# Minibinder design against the EREL1 PX domain

The binder covered one face of a β-sheet in the PX domain of Arabidopsis thaliana EREL1. This surface offered an exposed edge strand and a hydrophobic patch, bordered by mostly basic side chains.

Target sequence: YCVTIPSWIVLPKSRNSDPVVFYRVQVSVQSPEGITTMRGVLRRFNDFLKLLTDLKRTFPRKGFPSAPPKGLLRMKSRAVLEERRCSLEEWITKLLSDIELARSVVVASFLELEAAAR

Starting binder sequence: SPYIIMNKEFSAAELAEMIFELLRQIARMNREAADGGLSEDDRERRRDLRIIAIQLLRELRAQQ

Folding the sequences together gives this model.
């Protein structure tokens, strides 16, 4: 499957909380017949950091690309959000080029591909 | 009511798709809540996702 991050959404919070930014993570899966299906999930920047932490714990001997830098007080500008969107997209693409990582339960859970836990 | 900010204007078809995907994500989180509960962080995330879904629906209705 292929992963992109085509968009972001900002949810303003109360005056005592910083706004929350969600990135739309889109997964395209192509069947053997060539039919492409698309699935999207909204994830925060900290969700990507947790993904990396969980992967390092699961695969302690692998090298990982450096996560994009954590944005601070200026993450509200459109330019900063767009730059972070691009950086996250590049980062996750590099991460998932490793087939062991791409097939892992950790990544499947992050992308919500195997949601049928009963 | 909170106002959301998006990186572009989305078509009605795009808004409908985003809303569907968001409701599916929320439904999954509801099942997780019933099965073992959600962390406080996940409960906050679910609340935020619900607010976003309502705002996207309002924008979809405004285009029609």
């Amino acid at each position: 499957y292929c992963v992109t991050i085509p968009s972001w959404i900002v949810l303003p919070k109360s005056r005592n909380s910083d706004p929350v930014v969600f990135y739309r993570v889109q997964v395209s899966v192509q069947s053997p017949e060539g039919i492409t299906t698309m699935r999207g999930v909204l994830r925060r920047f900290n969700d990507f950091l947790k993904l990396l932490t969980d992967l390092k714990r699961t695969f302690p001997r692998k090298g990982f690309p450096s996560a994009p830098p954590k944005g601070l007080l200026r993450m509200k500008s459109r330019a900063v959000l767009e730059e972070r969107r691009c950086s996250l997209e590049e980062w996750i693409t590099k991460l998932l080029s490793d087939i062991e990582l791409a097939r892992s339960v950790v990544v499947a859970s992050f992308l919500e591909l195997e949601a049928a836990a009963r | 009511s909170p106002y959301i900010i998006m990186n572009k204007e989305f078509s009605a078809a795009e808004l409908a798709e985003m809303i569907f995907e968001l409701l599916r994500q929320i439904a999954r989180m509801n099942r997780e809540a019933a099965d073992g509960g959600l962390s406080e962080d996940d409960r906050e995330r679910r609340r935020d996702l619900r607010i976003i879904a309502i705002q996207l629906l309002r924008e979809l209705r405004a285009q029609q």

In the starting design, the binder's N-terminal loop paired with the backbone of target W8 and V10. Helix 1 ran along target R39 to L42, and helix 2 lay over the patch formed by target I9, L11, F22 and L42.

All complexes were modeled, and the binding outcomes were predicted from them rather than measured. Each mutant was compared with the parent sequence, meaning the best design up to that point.

Mutant 1. E21D shortened a helix 1 glutamate that had formed a salt bridge with target R24 and rested against target G40. The mutant outperformed the starting design in silico and became the parent sequence. The aspartate gave up the bridge, lay against target R39 and G40, and hydrogen bonded to the G40 backbone. Binder E44 also gained a salt bridge with target K13. A short side chain anchored to backbone may have been worth more than a flexible ion pair.

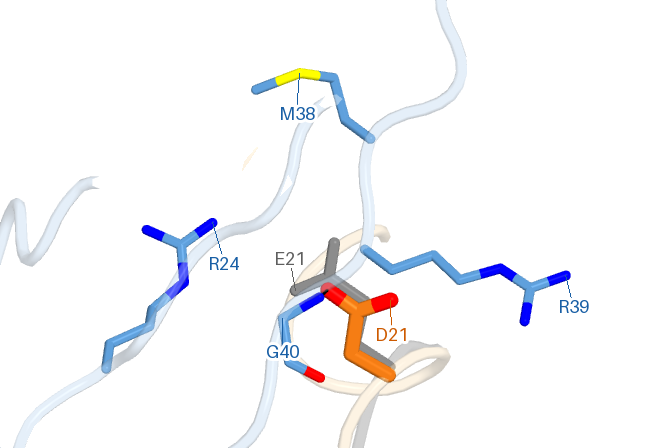
E21D near target R24, R39 and G40, with the old side chain in gray, the new one in orange and target residues in blue. In every panel, a dashed line is a polar contact in that particular model; the text follows the consensus of the predictions, so the two can differ.

Mutant 2. E17Q removed the charge from a helix 1 residue that had only grazed target R24, Q26 and M38. The mutation was predicted to be harmless but brought no gain, so it was not kept. The glutamine retained only a faint contact with target M38, and there had probably been little interaction to lose.

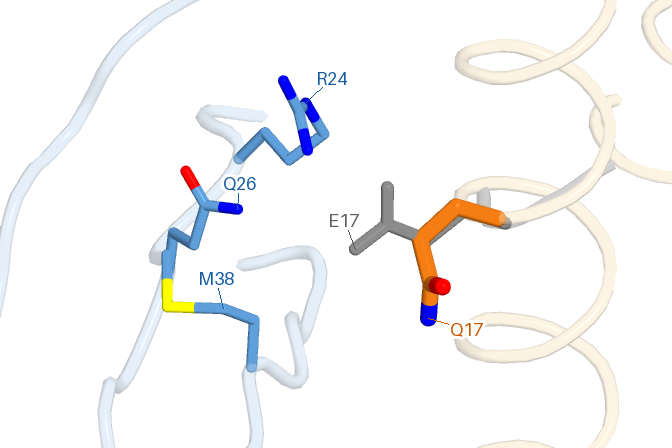
E17Q with target R24, Q26 and M38.

Mutant 3. L49M replaced a helix 2 leucine seated on target F22 and L42. It ranked far lower than the parent sequence and was discarded. The methionine left both hydrophobic partners for target R44, and the binder shifted on the sheet. Some new contacts formed, but binder I4 lost target L11 and binder D41 lost its salt bridge with target R44. Leucine's branched shape likely fitted the patch in a way that the longer, more flexible methionine could not.

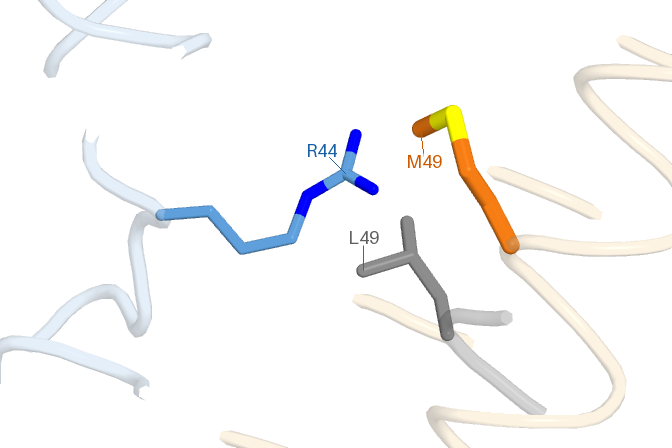
L49M beside target R44, with the old binder superimposed on the new pose.

Mutant 4. I52L moved the branch point of a helix 2 side chain that had touched target I9, F22 and L42. The mutant scored below the parent sequence and was dropped. Of those three partners, leucine kept only I9. Since the two isomers are similarly hydrophobic, the loss pointed to a need for a particular shape.

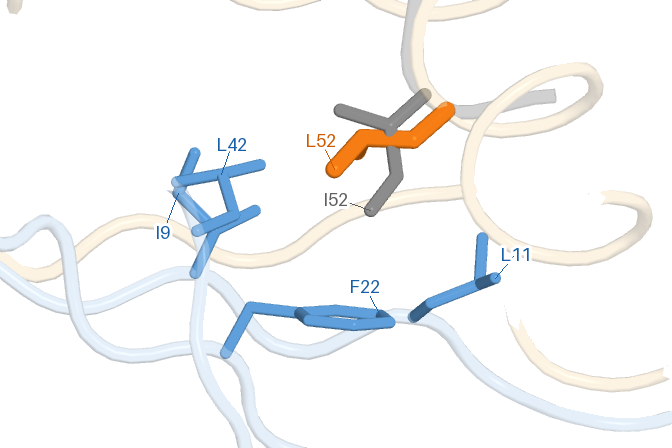
I52L with target I9, L11, F22 and L42.

Mutant 5. R24Y replaced a helix 1 arginine that had leaned on target R39 despite their shared positive charge. It underperformed in silico and was not retained. The tyrosine stayed against target R39 and hydrogen bonded to target E114, while the salt bridge from binder E44 to target K13 disappeared. The local contacts looked favorable and did not explain the result.

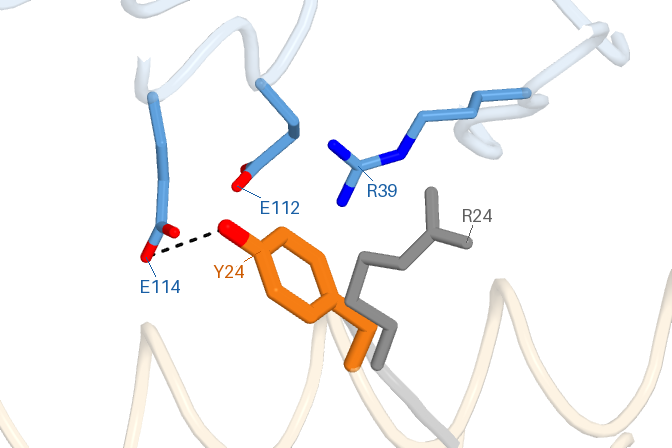
R24Y with target R39, E112 and E114.

Mutant 6. Y3P/I4L altered the binder's N-terminal loop, where Y3 had brushed target V10 and P12 and I4 had rested on target I9 and L11. The pair ranked about level with the parent sequence, which stayed in place. Binder L4 kept the isoleucine's partners, and P3 lightly touched target P12. Binder P2 and I5 gained packing on target P12 and V10, respectively. These gains may have been offset as binder I52 lost target I9 and binder E44 lost its salt bridge.

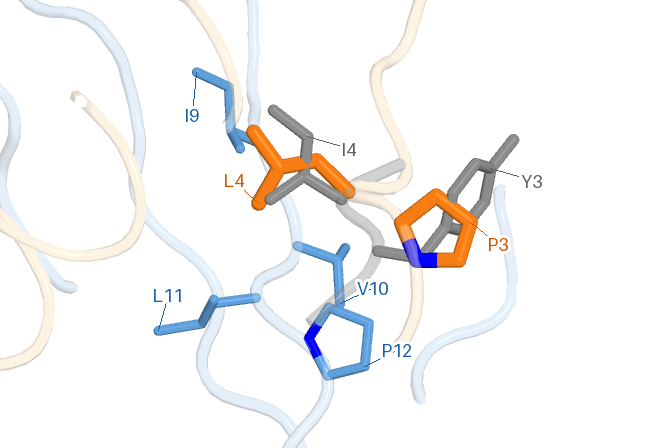
Y3P/I4L with target I9, V10, L11 and P12.

Mutant 7. I4L/D21E changed the loop isoleucine lying on target I9 and L11, along with the aspartate bonded to the backbone of target G40. The combination was predicted to destabilize the complex and was rejected. Leucine again held the same partners, while glutamate traded the backbone hydrogen bond for its former salt bridge with target R24. Because this reversed mutant 1, position 21 was the likelier cause.

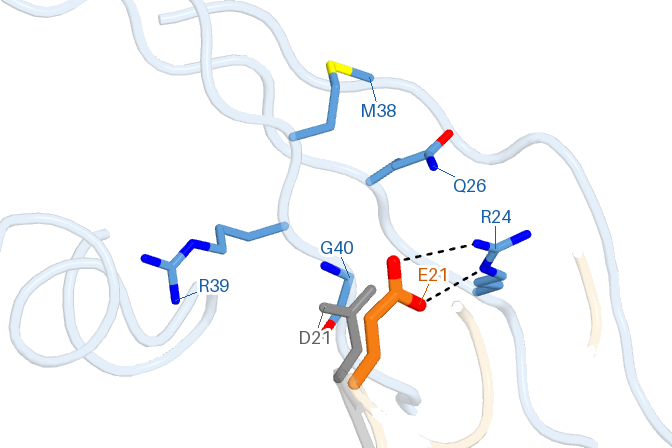
D21E with target R24, R39 and G40.

Mutant 8. N7S shortened a binder loop residue that had contacted target S7 and W8 and paired with the W8 backbone. Predicted to stabilize the complex, it was carried into the parent sequence. The serine preserved those contacts and added hydrogen bonds from its hydroxyl to the target W8 backbone and between its own backbone and target R78. Farther away, binder E17 engaged target R24 and Q26, and binder M18 reached target I9 as binder M6 left it. The small hydroxyl side chain probably fastened the loop more closely to the edge strand.

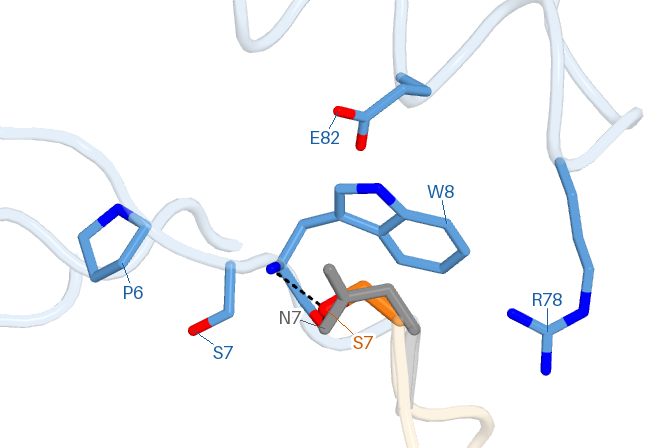
N7S with target S7, W8 and R78.

Mutant 9. M6I put a β-branched residue at a loop position whose only steady contact had been a backbone hydrogen bond to target R78. The mutation was predicted to be harmful and was left out. That bond survived, but binder E17 lost target Q26 and binder L56 lost target I9. Branching near the backbone may have disturbed how the binder sat, although the local contacts gave no clear explanation.

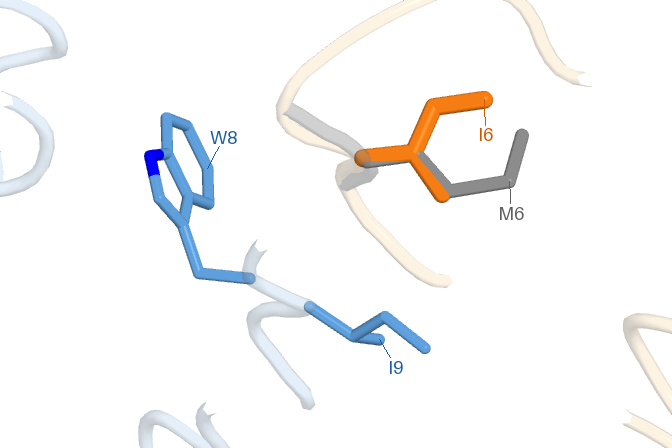
M6I with target W8 and I9.

Mutant 10. Y3P/R45V replaced the loop tyrosine that had skimmed target P12 and a helix 2 arginine that had lain against target R44, close to target R43. This mutant scored above the parent sequence and succeeded it. Binder V45 still contacted target R44, P3 remained marginal, and binder P2 settled against target P12. Relief of charge repulsion was a plausible reason, as was better loop packing, but neither mutation was tested alone.

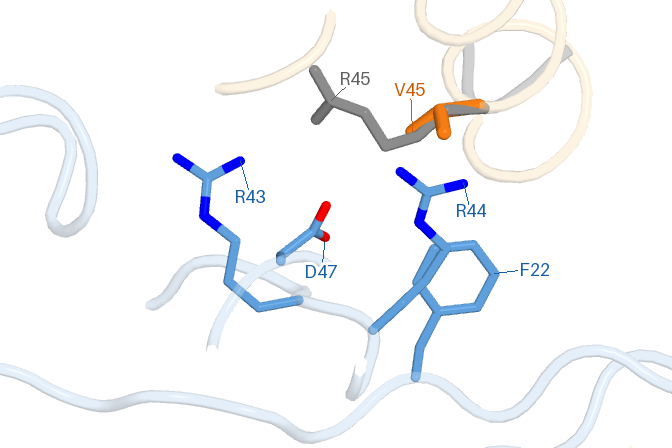
R45V with target F22, R43, R44 and D47.

Mutant 11. S7L/D21W enlarged two binder residues whose side chains had hydrogen bonded to the target backbone, at W8 and G40 respectively. It underperformed by a wide margin in silico and was discarded. Leucine kept the main-chain pairing but had no hydroxyl to offer. Tryptophan turned toward target V41, L42 and E112, hydrogen bonding to the last. Losing both short polar anchors likely outweighed the added packing, though the share of each was unresolved.

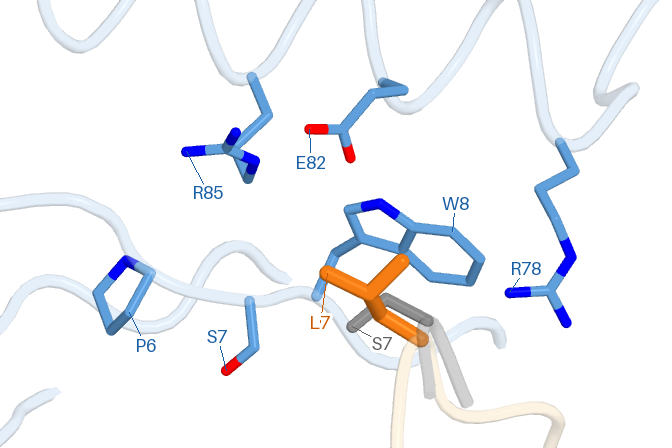
S7L with target S7, W8 and R78.

Mutant 12. E17A/D41E changed two binder acids: E17 had bonded to target R24 and Q26, and D41 had formed a salt bridge with target R44. The predicted effect was neutral, and neither mutation was kept. Alanine made no lasting contact, whereas glutamate preserved the R44 bridge and added packing there. Either the bonds at position 17 mattered little or the two changes canceled.

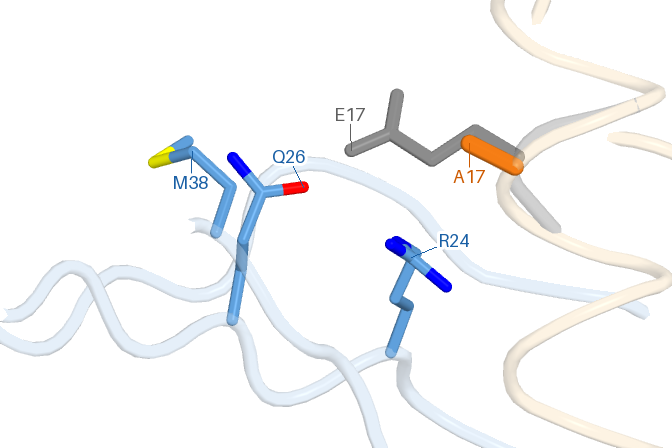
E17A with target R24, Q26 and M38.

Mutant 13. R28H exchanged a helix 1 arginine that had formed a salt bridge with target E112 while sitting near target R43. It scored on a par with the parent sequence and was not adopted. Histidine rested against target E112 without the bridge. Removing an attraction and a repulsion together may have left the balance unchanged.

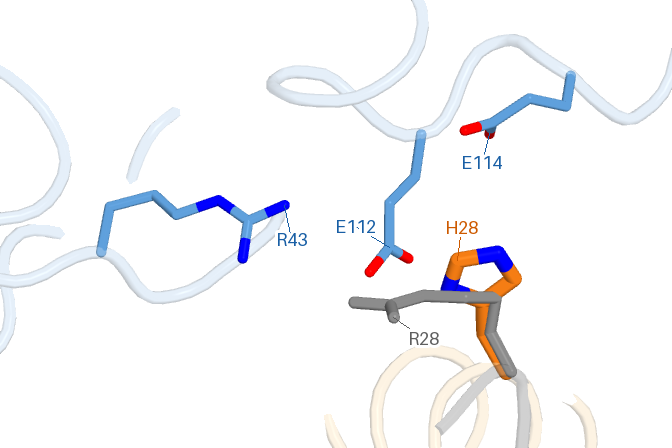
R28H with target R43, E112 and E114.

Mutant 14. F10T removed an aromatic ring in the binder loop that had touched target S7. The ranking hardly moved, and the parent sequence was retained. Threonine found no regular partner, binder E14 gained a salt bridge with target R24, and binder L56 lost target I9. The ring's contact appeared dispensable.

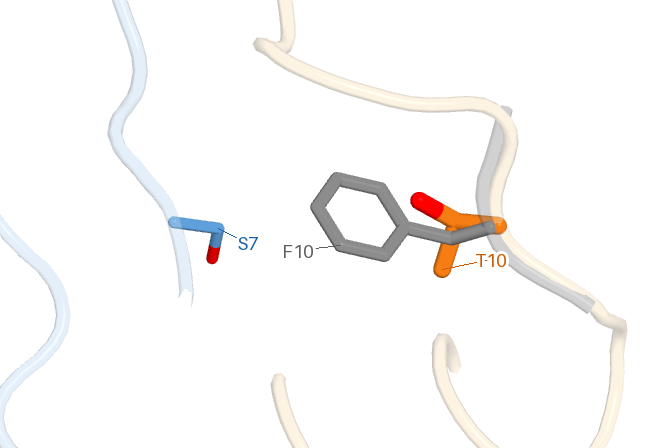
F10T beside target S7.

Mutant 15. M18Q placed a polar residue in helix 1, where methionine had contacted target I9 and R24. It was predicted to be neither helpful nor harmful and was set aside. Glutamine kept only the R24 contact, and binder E17 lost its hydrogen bond to target Q26. This margin of the hydrophobic patch seemed to tolerate a polar side chain of similar length.

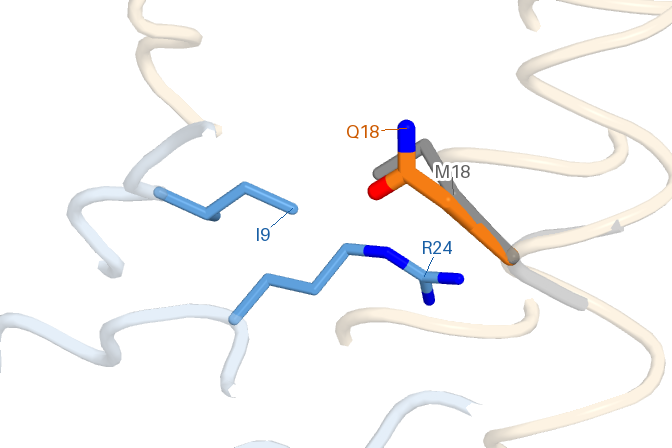
M18Q with target I9 and R24.

Mutant 16. M6D/R24W changed the loop methionine whose backbone had bonded to target R78 and the helix 1 arginine lying against target R39. The mutant ranked alongside the parent sequence and was not carried forward. Both contacts persisted, with aspartate supplying the backbone bond and tryptophan covering target R39. Unless the two effects canceled, the earlier losses with M6I and R24Y reflected those particular side chains more than a need for the original residues.

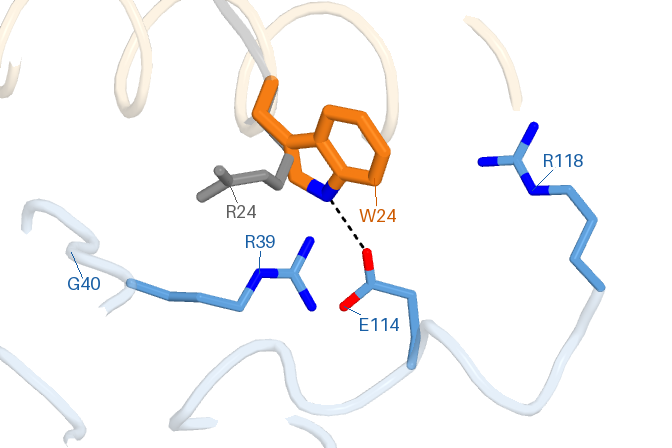
R24W with target R39, G40, E114 and R118.

Mutant 17. D41T/I52W replaced two helix 2 residues, the aspartate paired with target R44 and the isoleucine nestled among target I9, F22 and L42. The pair was predicted to destabilize the complex severely and was rejected. Threonine had no consistent contact, and tryptophan lay on target L11 and P12 instead of the isoleucine's partners. The ring was probably too large for the original site, in keeping with the shape sensitivity seen in I52L, but the lost salt bridge may also have contributed.

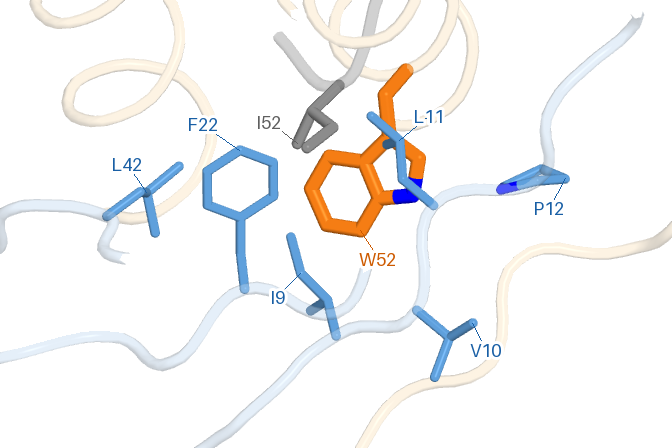
I52W with target I9, L11, P12, F22 and L42.

The best design was mutant 10, which carried Y3P/N7S/E21D/R45V. It ranked far higher than the starting design, and its interface was predicted with confidence.

Final binder sequence: SPPIIMSKEFSAAELAEMIFDLLRQIARMNREAADGGLSEDDREVRRDLRIIAIQLLRELRAQQ

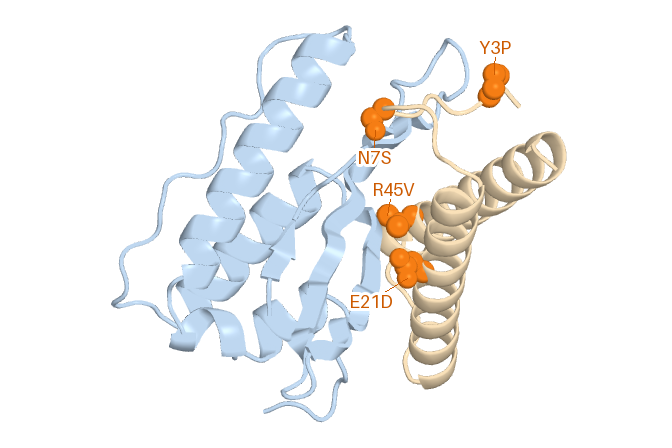
The final complex, with the target in pale blue, the binder in pale orange and the side chains that differ from the start as orange spheres.

Overall, the predictions favored a closely fitted hydrophobic center, with binder L49 and I52 on target F22 and L42, and binder I4 and I52 on target I9. Around it, they favored a loop paired with the target's edge strand and short polar side chains that reached target backbone: serine at binder position 7 for target W8, and aspartate at binder position 21 for target G40. Along the basic rim, the best design paired binder D41 with target R44 and binder D48 with target K13, and held an uncharged valine at position 45, although these choices were not tested singly.

Binder positions 10, 17, 18 and 28 tolerated the substitutions tried. The predictions disfavored reshaping binder L49 or I52 even conservatively, lengthening the acid at 21, replacing both polar anchors with bulky hydrophobic residues, and placing isoleucine at 6 or tyrosine at 24.